# Designing a minibinder against an Arenibacter lipocalin-like protein

The target, a lipocalin-like domain-containing protein from Arenibacter: MLYIMKQLTYVFVLFLLSCGKDEDTLPLITNELLGKWQLEATKISPGDIVENWTTVMNGPIFEFKANGSYTHNEKACGGIVNGIYSTNESVLTLRYHCENNAIETNFNMSFAEGRLILSNVGCIEECSYKYRKME

The 75-residue starting binder: GEAVFERFRRRLREKIPDASDEDVRIHFRVERAVLRAPDRPTPLSPPQAHLEAADRVAGGNPRVREIILRLFYPR

This is the structural model for those sequences.
Amino acid sequence: MLYIMKQLTYVFVLFLLSCGKDEDTLPLITNELLGKWQLEATKISPGDIVENWTTVMNGPIFEFKANGSYTHNEKACGGIVNGIYSTNESVLTLRYHCENNAIETNFNMSFAEGRLILSNVGCIEECSYKYRKME
Amino acid sequence: GEAVFERFRRRLREKIPDASDEDVRIHFRVERAVLRAPDRPTPLSPPQAHLEAADRVAGGNPRVREIILRLFYPR
Repeated sequence: MLYIMKQLTYVFVLFLLSCGKDEDTLPLITNELLGKWQLEATKISPGDIVENWTTVMNGPIFEFKANGSYTHNEKACGGIVNGIYSTNESVLTLRYHCENNAIETNFNMSFAEGRLILSNVGCIEECSYKYRKME
Repeated sequence: GEAVFERFRRRLREKIPDASDEDVRIHFRVERAVLRAPDRPTPLSPPQAHLEAADRVAGGNPRVREIILRLFYPR
């Protein structure tokens, strides 16, 4: 009987731990990503030792929405890009279509001093983009 | 210089452990062609730019294209 009572206690404790209603707020990286971000600098180094951020004036804007969609106002696809995004730990994945071609791009992302830094996972050398949060 | 190339070799082989010496030389030229372009690269186009540069540098070599795809889509 004591062994059976221990099993019931264990199950009851697990249920209490599983009843956390705030677990949906634990992925803080996604919450930090939401909103509008304007490109303010790039760091693209073809192997030089000195790595400095290059200022970008009037850079393109990402908007990340809570429903998993995003927009980006760049000219690569003839206009504003509309797509979907997902995050897994510190990796941001963007998916969109350009001329009926499905495109996926992956970034290491980090947040530092009110800035979003995206670095393309495929570059061996530095390919980084720094964004300022818009109001 | 030699220090830049050796750093590139180490970094490439960390991600592509089976990269040959020829793979390293070709991909060094490909990435420099992309990163030295006069146009500012956008965050949405890097895989395409690398693939296009690989076709110019290596003539559509499937090994080179395979390595680029492994770098950009590591799963």

The site spanned two target loops and the neighbouring strands. Binder helices 1, 2 and 4 gathered around the target's V121–E125 loop, and helices 1 and 2 also met its P46–G47 loop. Helix 3 lay against strand residues, including target F62, Y96, F107 and Y129.

Every structure and effect described here came from computer prediction, and none was measured. Each round changed the running best, and its changes were carried forward only if they improved on it.

## Round 1: R7Y and P47N

Binder R7, in helix 1, hydrogen-bonded to the backbone of target G47, while P47, in helix 3, grazed target E104. The model suggested that the changes left affinity about where it was.

Y7 rested against target G47 and N47 bonded to the backbone of target E104, but binder L35 and R36 lost touch with target P46. Gains and losses may have cancelled.

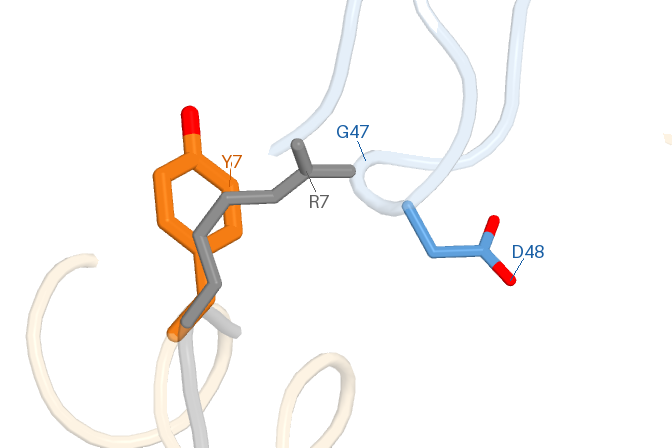
R7Y beside target G47 and D48, with the old side chain gray, the new one orange and target residues blue. In every panel, a dashed line is a polar contact in that particular model; the text goes by what most predictions agree on, which may be fewer bonds.

## Round 2: P43V and L71H

Binder P43, in helix 3, sat against target F62, F107 and Y129, and L71, in helix 4, covered target G122 and I124. With both changes made, predicted binding went down.

V43 no longer reached target F62, nor H71 target G122. Proline's ring may have fitted the aromatic patch better, or polar histidine may have suited the loop less than leucine did.

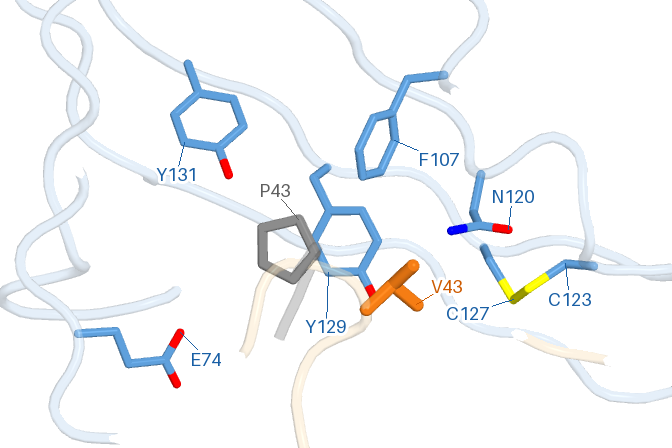
P43V among target residues including F107, Y129 and Y131.

## Round 3: E31R and R32Y

In helix 2, binder E31 lay against target C123, I124 and E125, hydrogen-bonding to the backbone of the last two despite E125's like charge. Binder R32 bonded to the backbone of target P46. In this variant, predicted recognition was far poorer.

No reliable pose emerged. Arginine might seem a natural partner for target E125, but it cannot accept hydrogen bonds from backbone amides as a carboxylate can, which may have mattered more.

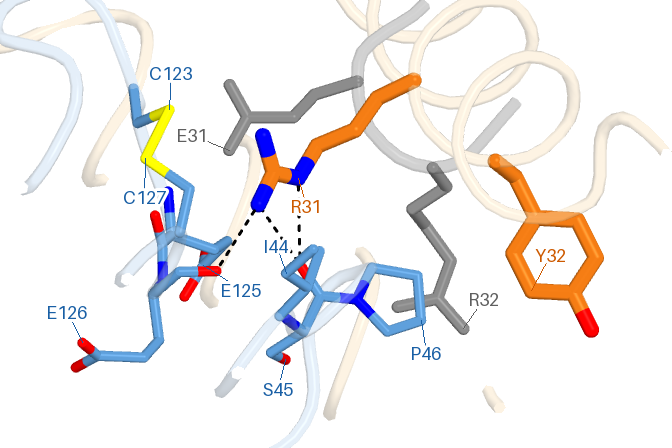
E31R and R32Y near target P46, C123 and E125.

## Round 4: P41G and F72T

Binder loop residue P41 brushed target Y129. F72, in helix 4, leaned on target N120 and G122 and bonded through its backbone to target N106. The model indicated essentially unchanged affinity.

G41 still brushed target Y129, and T72 kept the backbone bond without the ring's packing. Binder P46 gained a backbone bond to target T105. The ring appeared dispensable, at least in this pairing.

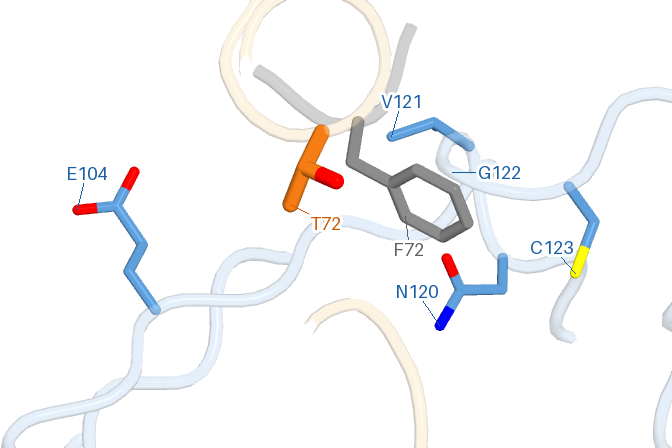
F72T near target N120, V121 and G122.

## Round 5: E31S and L71E

Binder E31 held the backbone of target I124 and E125, while L71 lay over target G122 and I124. When both were changed, predicted binding fell sharply.

The binder could not be placed with confidence. Serine was probably too short to replace glutamate's bonds, and E71 would have brought a charge beside the target's nonpolar I124.

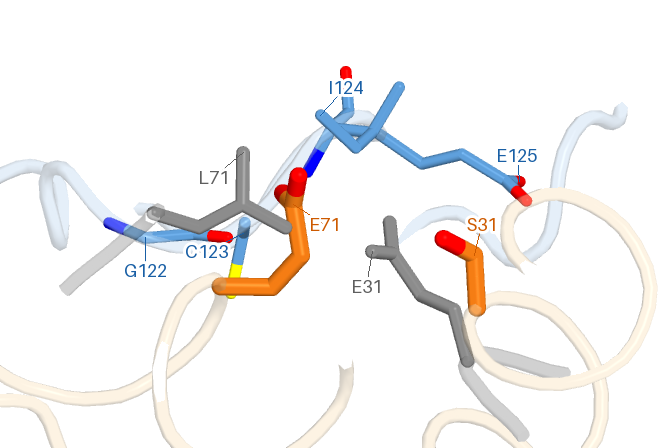
E31S and L71E, laid onto the earlier design's pose, beside target G122 through E125.

## Round 6: F8L and L35I

Binder F8, in helix 1, touched target I124 and E125, and L35, in helix 2, spanned target I44, P46 and C127. Modelled recognition was poorer in this variant.

L8 lost target I124, I35 lost target C127, and binder E31 packed less fully. Both replacements were still hydrophobic, so shape was the likelier problem.

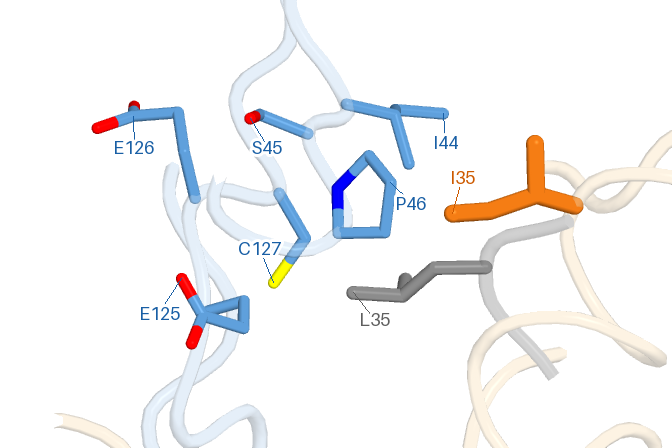
L35I near target I44, P46 and C127.

## Round 7: R11W and P41I

Binder R11, in helix 1, lay along target I124, and P41 only skimmed target Y129. The model put affinity far lower than before.

There was no dependable pose to explain the drop. Tryptophan might have crowded the target loop, although isoleucine could also have disturbed the binder's own loop.

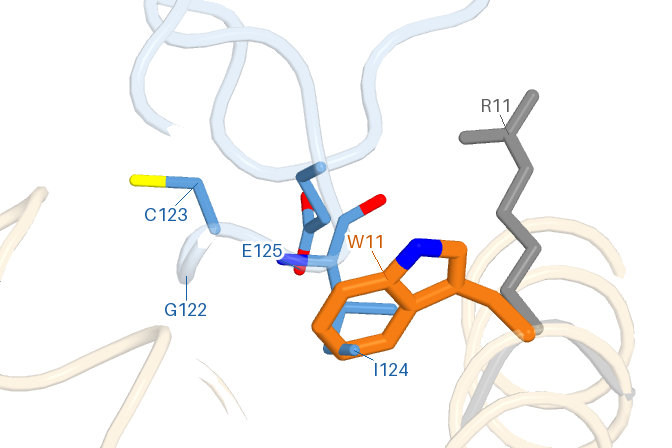
R11W, laid onto the earlier design's pose, beside target G122 through E125.

## Round 8: R7K and L44Q

Binder R7 bonded to target G47. L44, in helix 3, nestled among target F62, H72, V81 and Y96, its backbone bonding to the last. With these changes, predicted binding stayed about level.

K7 made no lasting contact. Q44 stayed among the aromatics, adding hydrogen bonds to target Y70 and H72 and a backbone bond to target T105. These polar partners probably let the pocket accommodate an amide.

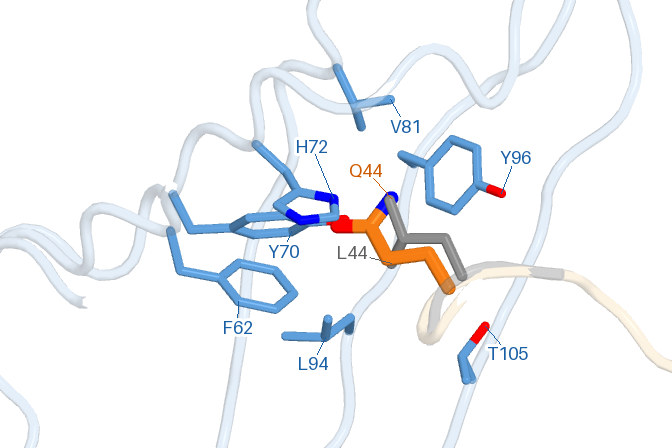
L44Q among target F62, Y70, H72 and Y96.

## Round 9: E31H and R32E

Binder E31 and R32 each bonded to a target loop backbone, at I124–E125 and P46 respectively. The variant's computed recognition was poorer.

H31 merely touched target E125, E32 had no stable partner, and binder L35 slipped off target I44 and C127. New contacts from binder K15 and P74 apparently did not offset the loosening of helix 2.

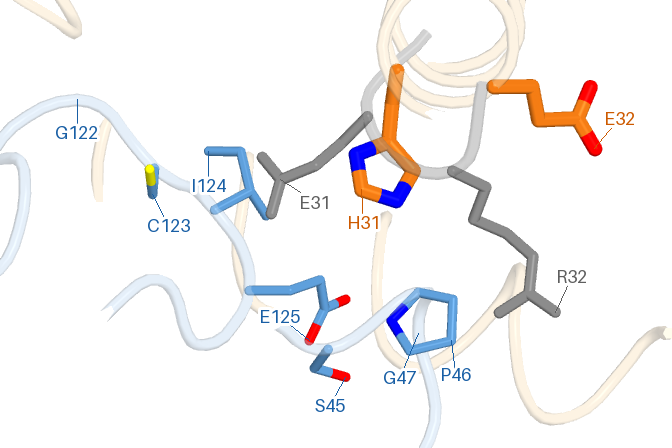
E31H and R32E near target P46, I124 and E125.

## Round 10: F8M and R32Y

Binder F8 rested on target I124 and E125, and R32 bonded to the backbone of target P46. According to the model, the changes lowered affinity.

M8 kept both neighbours, while Y32 lay on target P46 and bonded to target D48. However, binder E31 lost packing on target C123 and I124, and L35 on target C127, so the cost may have been indirect.

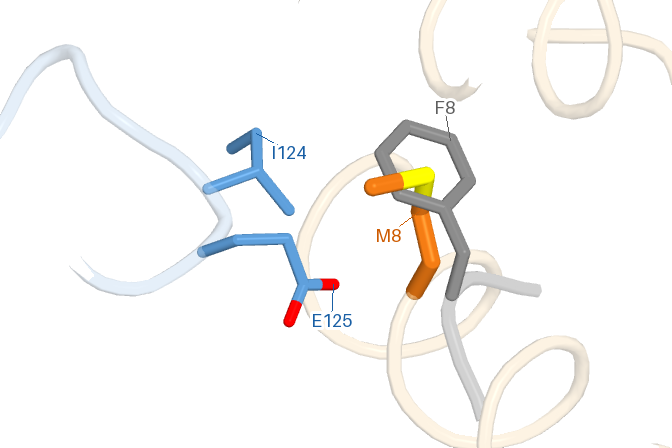
F8M beside target I124 and E125.

## Round 11: E31Y and R40D

Binder E31 bonded to the target's I124–E125 backbone, whereas loop residue R40 hardly reached target T42. Once both were replaced, predicted binding dropped steeply.

The pose was too uncertain to interpret. Loss of the carboxylate at binder position 31 was again a plausible cause, though the charge reversal at 40 could have contributed.

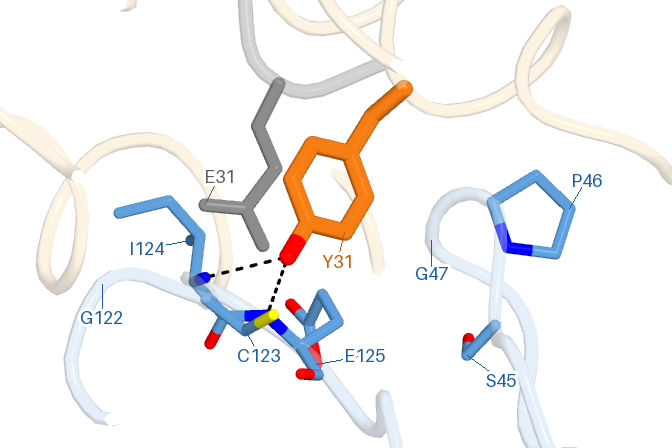
E31Y near target P46, I124 and E125.

## Round 12: F8H and K15R

In helix 1, binder F8 contacted target I124 and E125, and K15 bonded to the backbone of target V121. In this variant, predicted recognition was far better, and it became the running best.

H8 preserved the packing and added a hydrogen bond to target E125. R15 kept the bond to target V121, and binder H27 now met target I124. Histidine plausibly helped by offering a polar ring, unlike leucine or methionine, but its effect was not separated from arginine's.

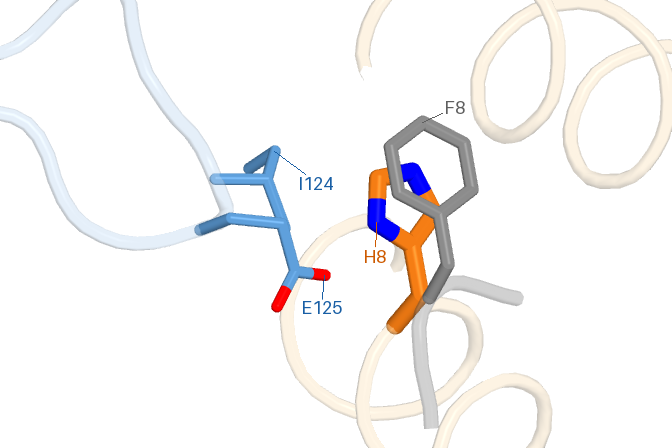
F8H beside target I124 and E125.

## Round 13: R15K and T42S

In the running best, binder R15 bonded to target V121, and loop residue T42 both touched and hydrogen-bonded to target E74. With the two changes, predicted binding went down.

Both bonds survived, but S42 lost the packing. Threonine's methyl group may have mattered, or arginine may have served better than lysine in a way the contacts did not show.

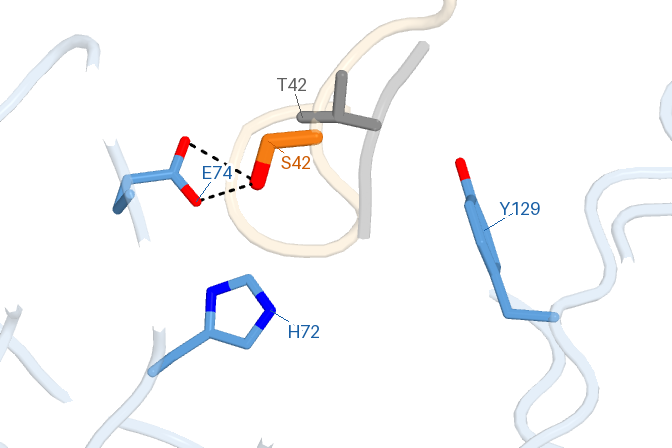
T42S near target H72, E74 and Y129.

## Round 14: R9K and P46V

Binder R9, in helix 1, had no persistent target contact, and P46, in helix 3, now only grazed target I103. Modelled recognition improved, making this variant the running best.

K9 likewise found no partner, while V46 settled against target N120. Binder P43 gained a backbone bond to that residue and P47 met target T105, although binder L44 lost its bond to target Y96. A better-seated helix 3 seemed the likeliest explanation, but neither change was tried alone.

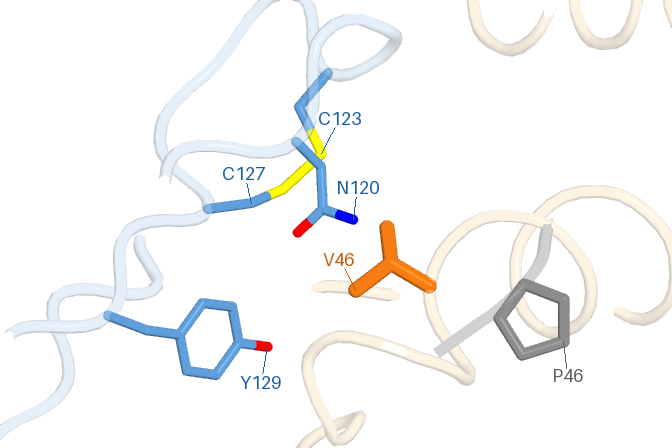
P46V near target N120, C123 and Y129, with the old binder laid onto the new pose.

## Round 15: F72H and Y73R

Binder F72 touched target G122 and C123 and made a backbone bond to target N106. In the following loop, Y73 lay on target E104 and bonded to its backbone. The model left affinity roughly where it was.

H72 kept the bond to target N106 and added one to the backbone of target G122, perhaps compensating for R73, which made only glancing contacts.

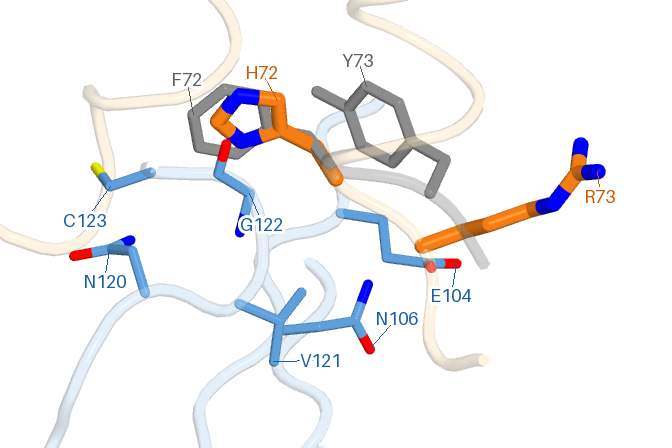
F72H and Y73R near target E104, N106 and G122.

## Round 16: L35V and L71Y

Binder L35 covered target I44, S45, P46 and C127, and L71 covered target G122 and I124. With both leucines replaced, predicted binding fell a long way.

V35 lost target C127 and Y71 lost target G122, echoing I35 and H71 earlier. Leucine's reach and shape probably suited both sites, though the blame could not be divided.

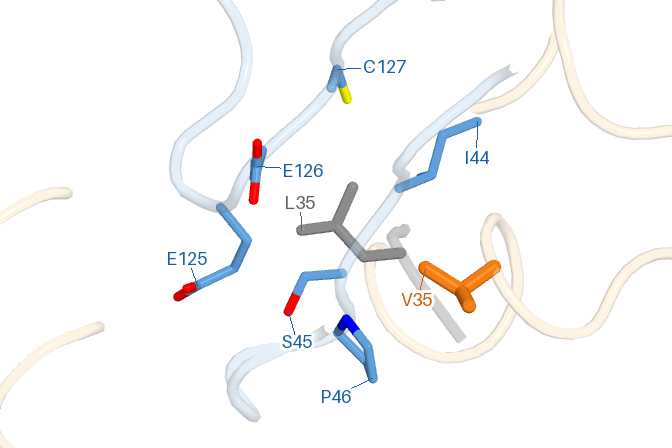
L35V near target I44, S45, P46 and C127.

## Round 17: E31F and F72W

Binder E31 still bonded to the target's I124–E125 backbone, and F72 touched target G122 and C123 while bonding to target N106. Predicted recognition was much poorer in this variant.

Both new rings found packing, F31 on target P46, C123 and E125, and W72 on target N120, G122 and C123. Both positions lost their hydrogen bonds, however, and nonpolar contact was apparently no substitute.

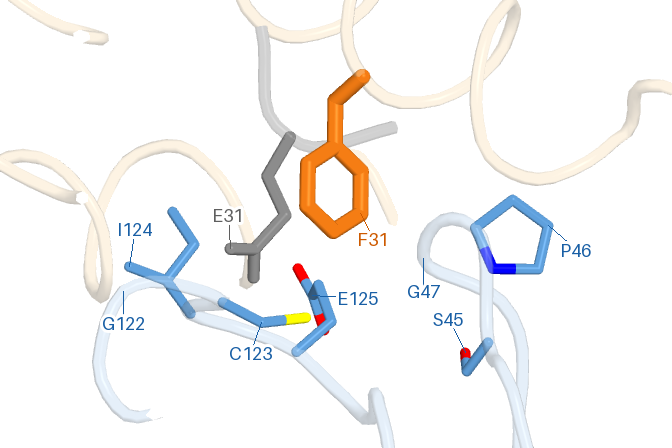
E31F near target P46, C123 and E125.

## The final design

The overall best came from round 14. It carried F8H, R9K, K15R and P46V, and was predicted to bind far better than the start, with a confidently modelled interface.

Its sequence: GEAVFERHKRRLRERIPDASDEDVRIHFRVERAVLRAPDRPTPLSVPQAHLEAADRVAGGNPRVREIILRLFYPR

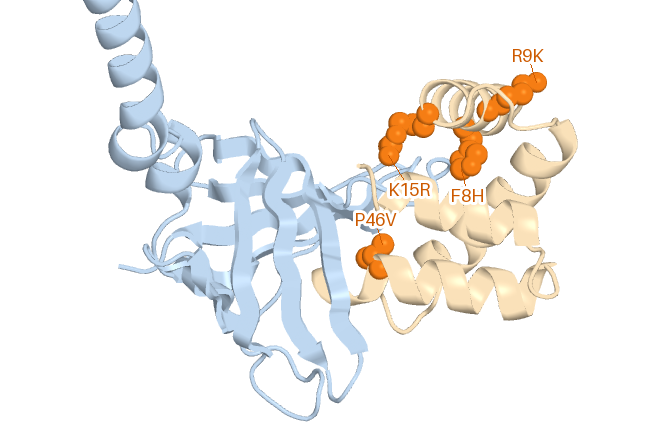
The final complex, with the target pale blue, the binder pale orange and side chains that differ from the start as orange spheres.

## What this target wants

The predictions favored a binder that surrounded target I124 and hydrogen-bonded to its loop. That meant glutamate at binder position 31 for the loop backbone, histidine at 8 for target E125, and arginines at 11 and 15. They also favored leucines at 35 and 71, reaching target C127 and G122. Toward the strands, the best combination was threonine at 42, proline at 43 and valine at 46. Because changes came in pairs, each single-position preference remained an inference.

The model tolerated more at binder positions 7 and 73, accepted glutamine at 44, and allowed threonine or histidine at 72, where both kept the backbone bond to target N106. It argued against replacing binder E31, even to relieve its like-charge contact. Designs also fared worse when they replaced R32, put β-branched residues at 35, placed polar or aromatic residues at 71, or introduced tryptophan at 11.